Researcher: A histidine beside a phenylalanine marks this site, where strands, loops and a helical stretch meet on an AraC family transcriptional regulator from Bacillota.

The target sequence is: MENDLLFFHELIGNCSVEKDSKIYTISPKFGKGTMQSFEVMPGAEIVYSNVHITTPIQKNIQCIDRFIEVTYCFHGRVNMLFSDQPEMIMSDHYISVFNGASHLKSCDFGEEPFVGVSVVAYLPQIINSLNIMLGTIAFDEDMDFQGLFTAGGCFIAPATKSVEHIFTELLLLPEQYRNYLMRIKVMELLLYLVGKMEYRTDFGISLFRKEEMNCNE

The starting binder, a nanobody, is: QWQLVESGGGLVQAGGSLRLSCTASGFTLRILKVGWYRQTAGNEREWVALIIGQFTFFYADSVKGRFTISRDNAKNTVYLQMNSLKPEDTAVYYCTARVYDPFDGSTKTYWGQGTPVTVSS

Predicted complex (target, then binder):
């Protein structure tokens, strides 16, 4: 959880700490704007991106953590090049789902600003946090979340009404209730994504294809 | 019925000022983002300014420092204050809004019909 911006590390020129968050300022080499990160609970953070990136970004990330990053685009366009899948385009009202298996090589944001909200979750910490919130052992890493965090690649699709609702509420949160509502919305999003039947219709592909355990490959 | 009505365009001398207004006629929907775009003949629409959420503002480099976007939630109106106008600012200006329905979580984008601005040298 010390690296809040896995795909954007090279973008960061400066970091400052506020009451409940960290604010990362974009390096002038690449553009301007900020990414504000909230540590919502052990194993989950929410990142608010308000950036205008004018220089294409090359990513060189070796990911050893098991994580998922879900991003909703409120405004902008991102062309993403991968080493192991076709080029993908994220635009207004789209959701993207990345995990540690994706091999993003570069991003091109085009001419307009990018405004998005990302939910980042890490195994195994997120499982424990969700079970604590539910007051019971409701989730198991191997049964409920394995496919979501280890399925290959990046998935991008138009957001459904349910997904738009979750991210719209995250954007418009009042400060007084922010922490509590953030926790609720993270749980809502993750349960939505774990629900396998809904993914077939909402994203156009299955995020929960079973795969052999290939730890340390 | 939600719709956007623009006003305030017209002819102005270089160095002058105009204020464009865009009024939403609709009730109870929250405004997620609002903005202004402009279009010259034979070209695609160019973004000019955006408000996203409550406090996030963006301006195109060509207008930064000269144009100011603002909104008045009580009047459901978005403004574009245009100062130090140049002949290059001549275009049809369009306002846009994306609104959020809290009952079902959906969003929808609306555009105005456009208001012409001519800046003479």
């Amino acid at each position: 959880m010390e690296n809040d911006l896995l795909f954007f590390h090279e973008l960061i020129g400066n970091c400052s700490v506020e009451k409940d968050s960290k604010i990362y300022t974009i390096s002038p080499k690449f553009g301007k704007g900020t990414m504000q990160s909230f540590e919502v609970m052990p194993g989950a953070e929410i990142v608010y991106s308000n950036v205008h990136i004018t220089t294409p970004i090359q990513k060189n990330i070796q990911c050893i953590d098991r994580f998922i990053e879900v991003t909703y685009c409120f405004h902008g366009r991102v062309n993403m090049l991968f080493s192991d899948q076709p080029e993908m385009i994220m635009s207004d009202h789209y959701i993207s789902v990345f995990n540690g298996a994706s091999h993003l090589k570069s991003c091109d944001f085009g001419e307009e600003p990018f405004v998005g909200v990302s939910v980042v979750a890490y195994l195994p910490q997120i499982i424990n946090s969700l079970n604590i919130m539910l007051g019971t052992i409701a989730f198991d890493e191997d049964m409920d979340f394995q496919g979501l965090f280890t399925a290959g690649g990046c998935f991008i699709a138009p957001a459904t009404k349910s997904v738009e609702h979750i991210f719209t509420e995250l954007l418009l949160l009042p400060e007084q209730y922010r922490n509590y509502l953030m926790r609720i919305k993270v749980m809502e999003l993750l349960l939505y994504l774990v629900g396998k039947m809904e993914y077939r219709t909402d994203f156009g592909i299955s995020l929960f294809r079973k795969e052999e355990m290939n730890c340390n490959e | 019925q939600w719709q956007l009505v623009e006003s305030g365009g017209g002819l102005v001398q270089a160095g002058g000022s105009l204020r464009l207004s865009c009024t939403a006629s609709g009730f109870t929907l929250r405004i997620l983002k609002v903005g202004w775009y402009r279009q010259t003949a034979g070209n695609e629409r160019e973004w000019v300014a955006l408000i996203i959420g409550q406090f996030t503002f963006f301006y195109a480099d060509s207008v930064k420092g000269r144009f100011t976007i603002s909104r008045d939630n009580a009047k459901n109106t978005v403004y574009l204050q245009m100062n130090s106008l140049k002949p290059e600012d001549t275009a049809v200006y369009y306002c846009t809004a994306r609104v959020y329905d809290p009952f079902d979580g959906s969003t929808k984008t609306y555009w105005g019909q456009g208001t012409p601005v001519t800046v003479s040298s």

Modeller: All the structures and binding outcomes here come from computation, not measurement. Numbering is sequential along each chain and follows no antibody scheme.

Researcher: Is Y100E, in the binder's CDR3 loop, a gain or a loss for binding?

Modeller: A predicted wash, so the starting nanobody remains the working design. Tyr100 hydrogen-bonds to target His165 and Glu169 and rests on Thr168. Glutamate keeps the His165 bond but puts a negative charge near Glu169. New contacts, including a salt bridge from binder Arg30 to target Glu169, may compensate.

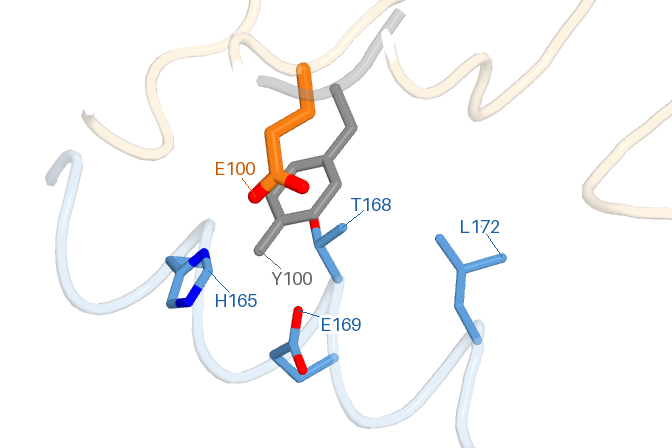
Y100E, with the old side chain gray, the new one orange, and target His165, Thr168, Glu169 and Leu172 blue. Each close-up shows one of several predicted models, with close polar atoms joined by dashes; the text goes by what most predictions agree on, which may be fewer bonds.

Researcher: Would L32V, in CDR1, tighten or loosen the grip on the target?

Modeller: Tighten it, the predictions say, and it enters the working design. Leucine touches target Phe74, Thr168 and Leu172, while valine keeps only Phe74. The shorter side chain may let its neighbours settle, since binder Ile52 now reaches target Leu171 and binder Arg98 pairs with target Asp92.

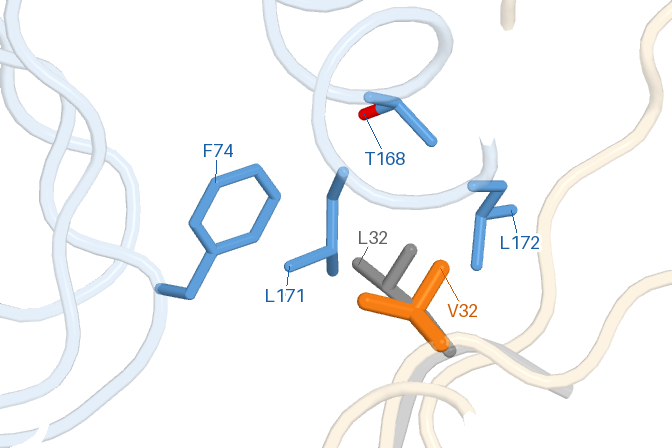
L32V beside target Phe74, Thr168, Leu171 and Leu172.

Researcher: Would I31L, next door, be worth keeping?

Modeller: No, predicted binding declines sharply. Ile31 only grazes target Leu172, yet with leucine the binder cannot be placed reliably. That faint contact doesn't explain so large a loss.

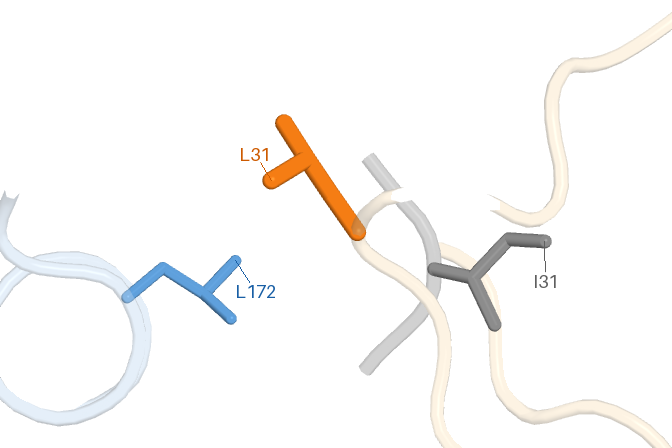
I31L overlaid on the earlier pose, with target Leu172.

Researcher: Is Y100F a gain or a loss, in your view?

Modeller: A large predicted loss. The ring lies against target His165 and Thr168, but without the hydroxyl it cannot hydrogen-bond to His165 or Glu169. Binder Phe58 and Arg98 lose contacts too. Since glutamate is tolerated here, a polar tip seems to matter more than a ring.

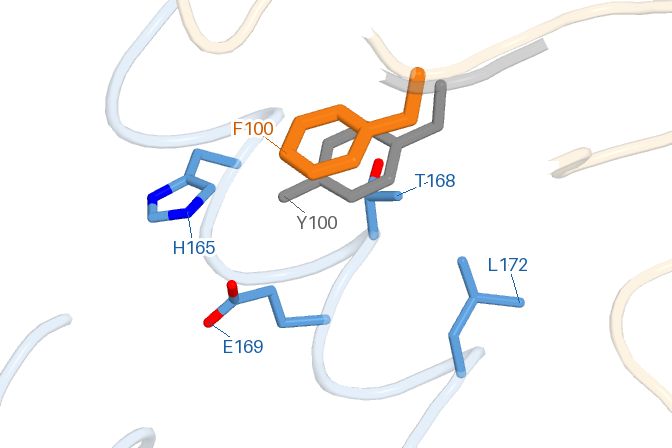
Y100F with target His165, Thr168 and Glu169.

Researcher: Would Q54D, in CDR2, tighten or loosen the hold?

Modeller: It is expected to tighten it, and joins L32V in the working design. Neither glutamine nor aspartate makes lasting contact with the target, and binder Arg98 loses its salt bridge to target Asp92. The contacts leave this gain unexplained.

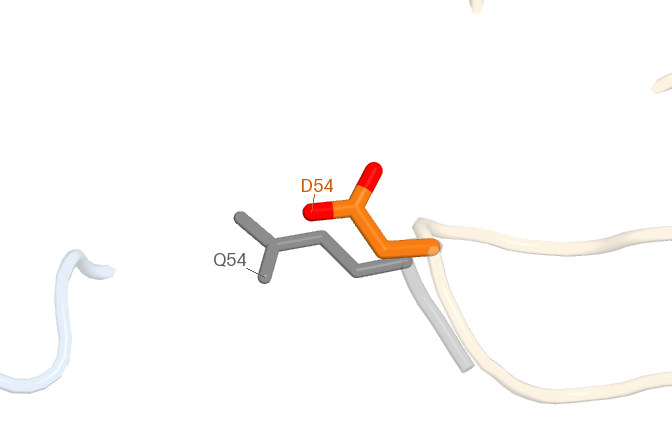
Q54D, with no target residue near enough to draw.

Researcher: If G105L were adopted in CDR3, would it earn its place?

Modeller: Not especially; computed binding barely changes, so glycine stays. Gly105 skims target Lys161 and His165. Leucine settles against His165, but binder Tyr100 loses its hydrogen bond to that residue, so the effects may cancel.

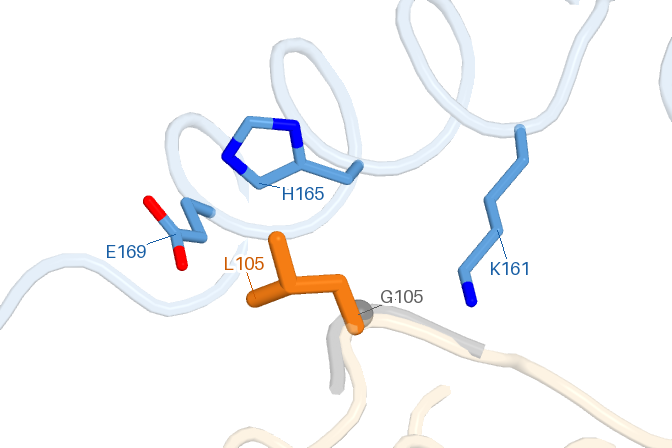
G105L near target Lys161, His165 and Glu169.

Researcher: Does R98Y, also in CDR3, come out as a gain or a loss?

Modeller: A heavy loss, as modelled. Arg98 leans on target His93 and forms a salt bridge with Glu164. Tyrosine keeps the packing and hydrogen-bonds to target Tyr72 and His93, but these neutral bonds apparently cannot replace a positive charge in an acidic patch.

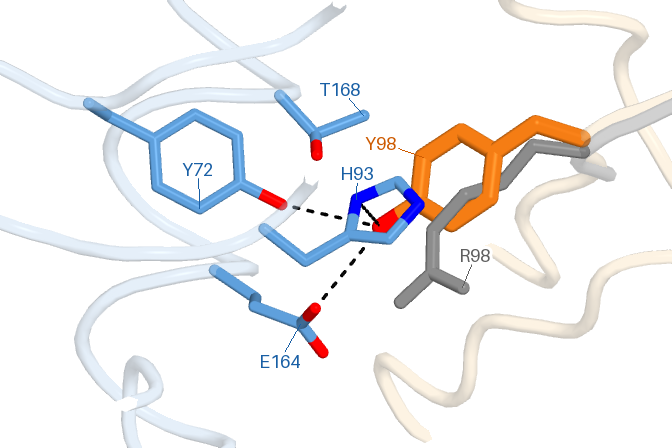
R98Y among target Tyr72, His93, Glu164 and Thr168.

Researcher: Would I52T, in CDR2, make the grip tighter or looser?

Modeller: Much looser, by prediction. Binder Ile52 nestles against target His75, Val115 and Leu171, and with threonine no dependable bound arrangement emerges. A smaller, polar side chain probably covers this largely greasy surface poorly.

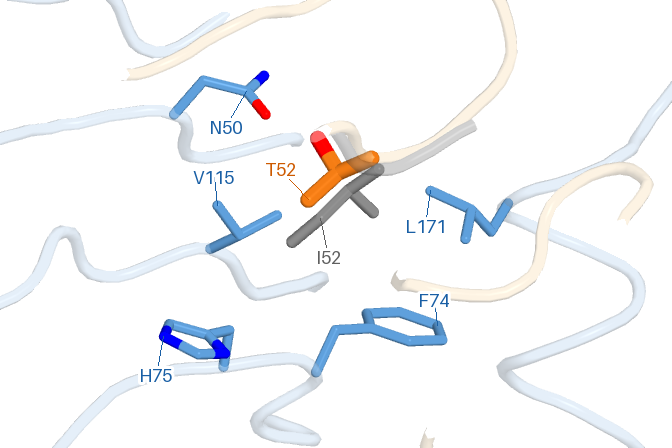
I52T overlaid on the earlier pose, with target His75, Val115 and Leu171.

Researcher: Is R30F, in CDR1, worth adopting?

Modeller: No, expected binding falls steeply. Arg30 lies against target Leu172, which might seem to invite phenylalanine, but the new design has no convincing placement. Arginine's flexibility or charge may be needed, though there are no new contacts to judge from.

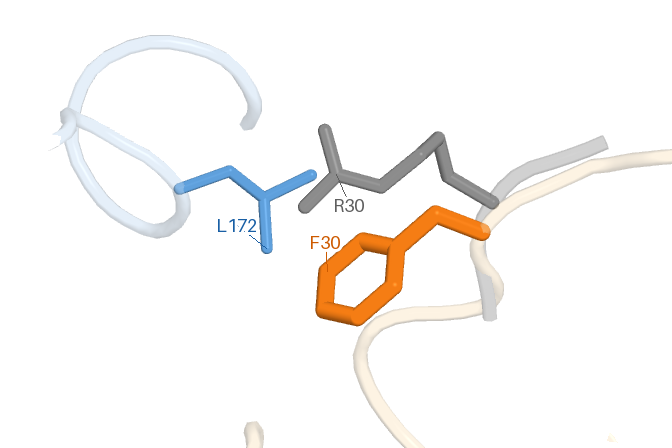
R30F overlaid on the earlier pose, with target Leu172.

Researcher: Would you call T56I, in CDR2, a gain or a loss?

Modeller: A predicted loss. Both side chains touch target Asn50, and binder Asp61 even gains a salt bridge to target Lys32, so the contacts give no clear reason. Threonine's hydroxyl may simply suit a polar neighbour better.

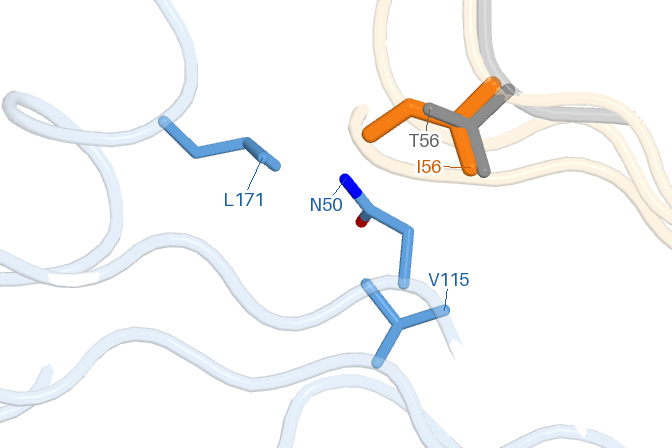
T56I with target Asn50, Val115 and Leu171.

Researcher: Would R98E tighten or loosen the grip?

Modeller: Loosen it greatly, according to the predictions. Glutamate hydrogen-bonds to target His93, but forfeits the Glu164 salt bridge and sits near Asp92, where repulsion is likely. In the binder's framework, Tyr37 also lets go of target Glu112, and Trp47 of target His52.

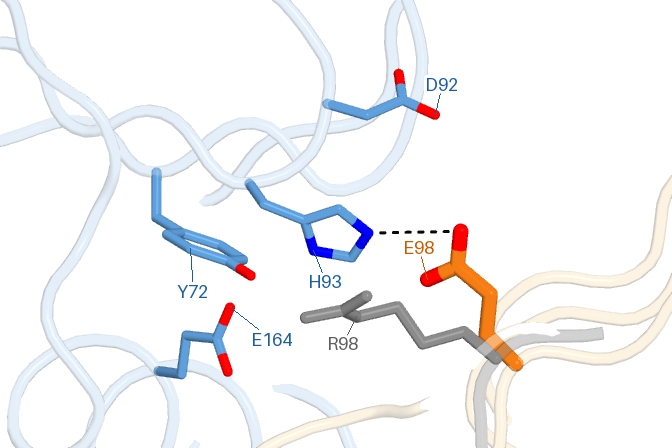
R98E among target Tyr72, Asp92, His93 and Glu164.

Researcher: Would K33D, in CDR1, be a swap to keep?

Modeller: No, modelled binding drops a long way. Lys33 hydrogen-bonds to target His75 and the backbone of Phe74, and forms a salt bridge with Asp92. With aspartate, the binder finds no trustworthy position. A short acid presumably cannot reproduce those bonds and repels Asp92.

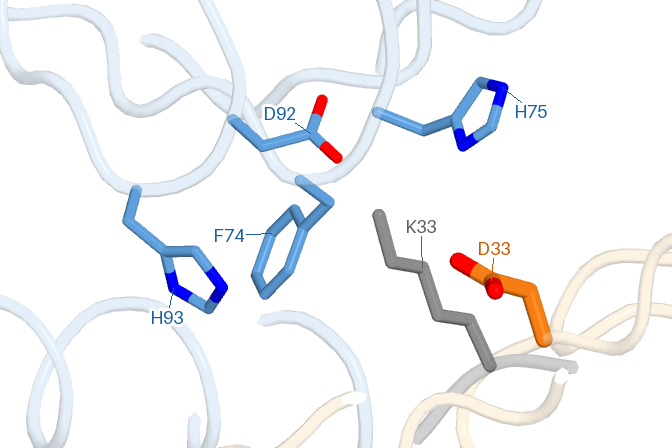
K33D with target Phe74, His75, Asp92 and His93.

Researcher: Is G105D a gain or a loss?

Modeller: A computed loss. Where glycine hardly meets the target, aspartate touches and hydrogen-bonds to His165. It also approaches target Glu169, and the like charges may cost more than the bond returns, which would fit the uncharged leucine being tolerated.

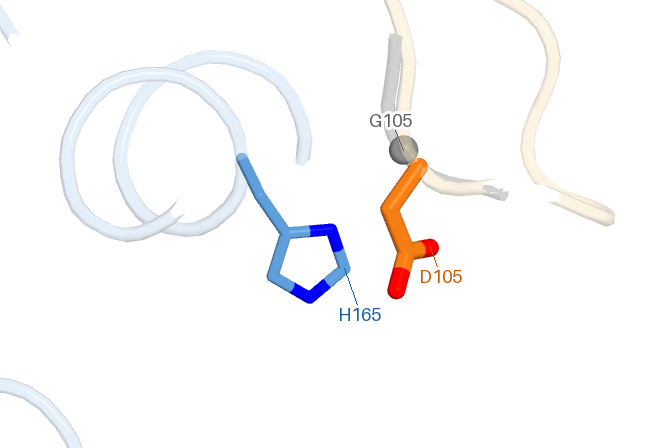
G105D beside target His165.

Researcher: Does K33Y strengthen or weaken the hold?

Modeller: It is predicted to weaken it. Tyrosine only brushes target Phe74, His75 and Asp92, giving up lysine's hydrogen bonds and salt bridge. Binder Arg98 picks up contacts with target Tyr72 and Phe74, which may soften the loss.

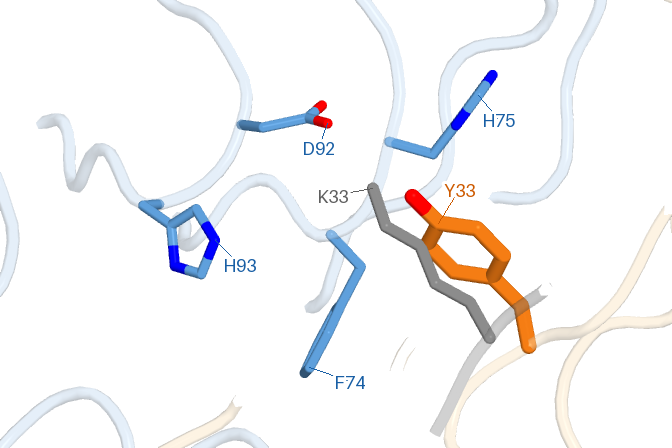
K33Y with target Phe74, His75, Asp92 and His93.

Researcher: If L50Y were adopted in CDR2, would it be worth keeping?

Modeller: No, predicted binding is far poorer. Both leucine and tyrosine rest on target His75, but binder Tyr37 loses target Glu112 and binder Trp47 loses target His52. The bulkier ring may nudge the framework away.

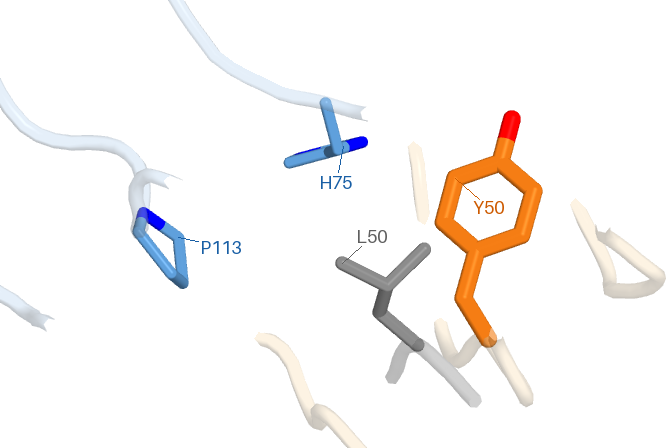
L50Y near target His75 and Pro113.

Researcher: And F58L, in the same loop: gain or loss?

Modeller: A predicted gain, and the working design takes it on. Phe58 spans target Asn50, Val51, His52, Pro113 and Val115; leucine keeps Pro113 and Val115 and adds His75. Binder Trp47, Ile52 and Thr56 newly meet target His75, Phe74 and Val115, respectively. This snugger fit seems to outweigh the hydrogen bonds lost from binder Lys33 to target His75 and from binder Tyr37 to target Glu112.

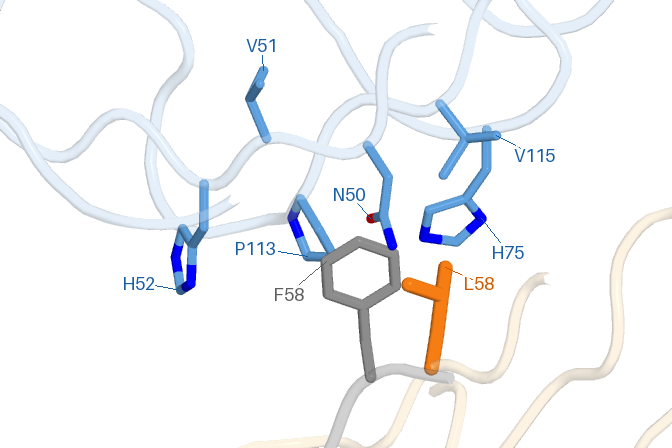
F58L among target Asn50, Val51, His52, His75, Pro113 and Val115.

Researcher: On this working design, would Y100E tighten or loosen the grip?

Modeller: Neither, by prediction, so tyrosine stays. Glutamate keeps the bond to target His165 and the contact with Thr168, but trades the Glu169 bond for a like-charge encounter. Other shifts may balance out: binder Arg98 switches from target Asp92 to Glu164, binder Ser106 meets target Lys161, and binder Arg30 loses its bond to the backbone of target Leu172.

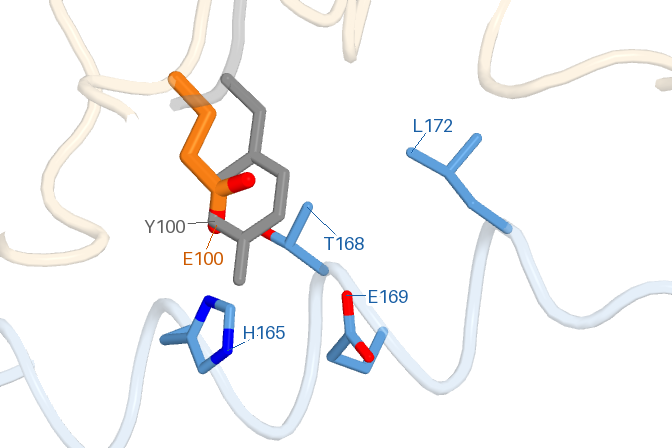
Y100E with target His165, Thr168 and Glu169.

Researcher: Would R98Y be worth keeping in this setting?

Modeller: No, computed binding declines. Arginine here pairs with target Asp92 and hydrogen-bonds to His93. Tyrosine still lies against His93 and bonds to target Glu164, but the missing charge again looks like the cost.

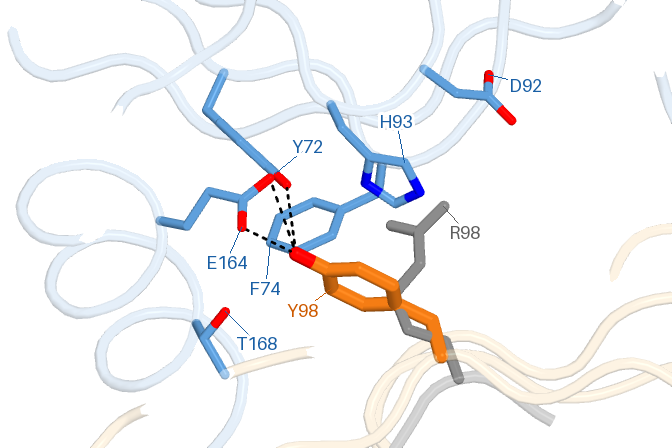
R98Y among target Asp92, His93 and Glu164.

Researcher: Which design comes out best overall?

Modeller: L32V+Q54D+F58L, which is predicted to bind far better than the starting nanobody, with a confidently modelled interface.

Its sequence is: QWQLVESGGGLVQAGGSLRLSCTASGFTLRIVKVGWYRQTAGNEREWVALIIGDFTFLYADSVKGRFTISRDNAKNTVYLQMNSLKPEDTAVYYCTARVYDPFDGSTKTYWGQGTPVTVSS

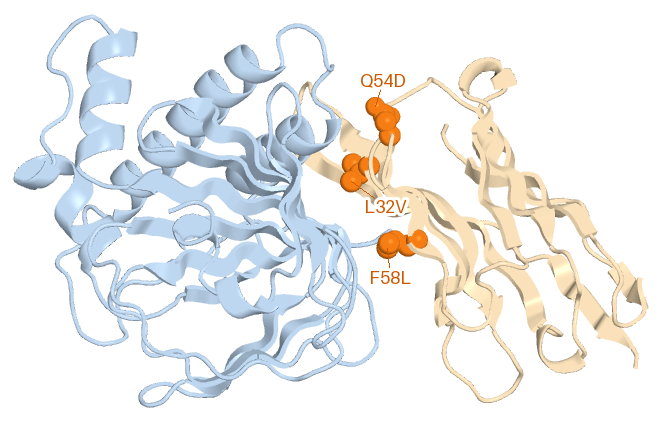
The whole final complex, with the target pale blue, the binder pale orange and the side chains of L32V+Q54D+F58L as orange spheres.

Researcher: What does this target want from a binder?

Modeller: The predictions favor compact hydrophobic side chains over target Phe74, His75, Pro113, Val115 and Leu171, supplied by binder Val32, Leu50, Ile52 and Leu58, with framework Trp47 alongside. They favor positive charge next to that patch, with binder Lys33 and Arg98 facing the acidic region of target Asp92 and Glu164. Binder position 100 seems to need a hydrogen-bonding tip near target His165, from either tyrosine or glutamate. The binder's Arg30, Ile31, Asp54 and Thr56 are preferred over the alternatives considered, for less clear reasons.

On the binder, the predictions argue against aromatic rings at 30, 50 and 58, acids or tyrosine at 33 and 98, threonine at 52, phenylalanine at 100 and aspartate at 105. Overall, they favor close fit and matched charge over added bulk.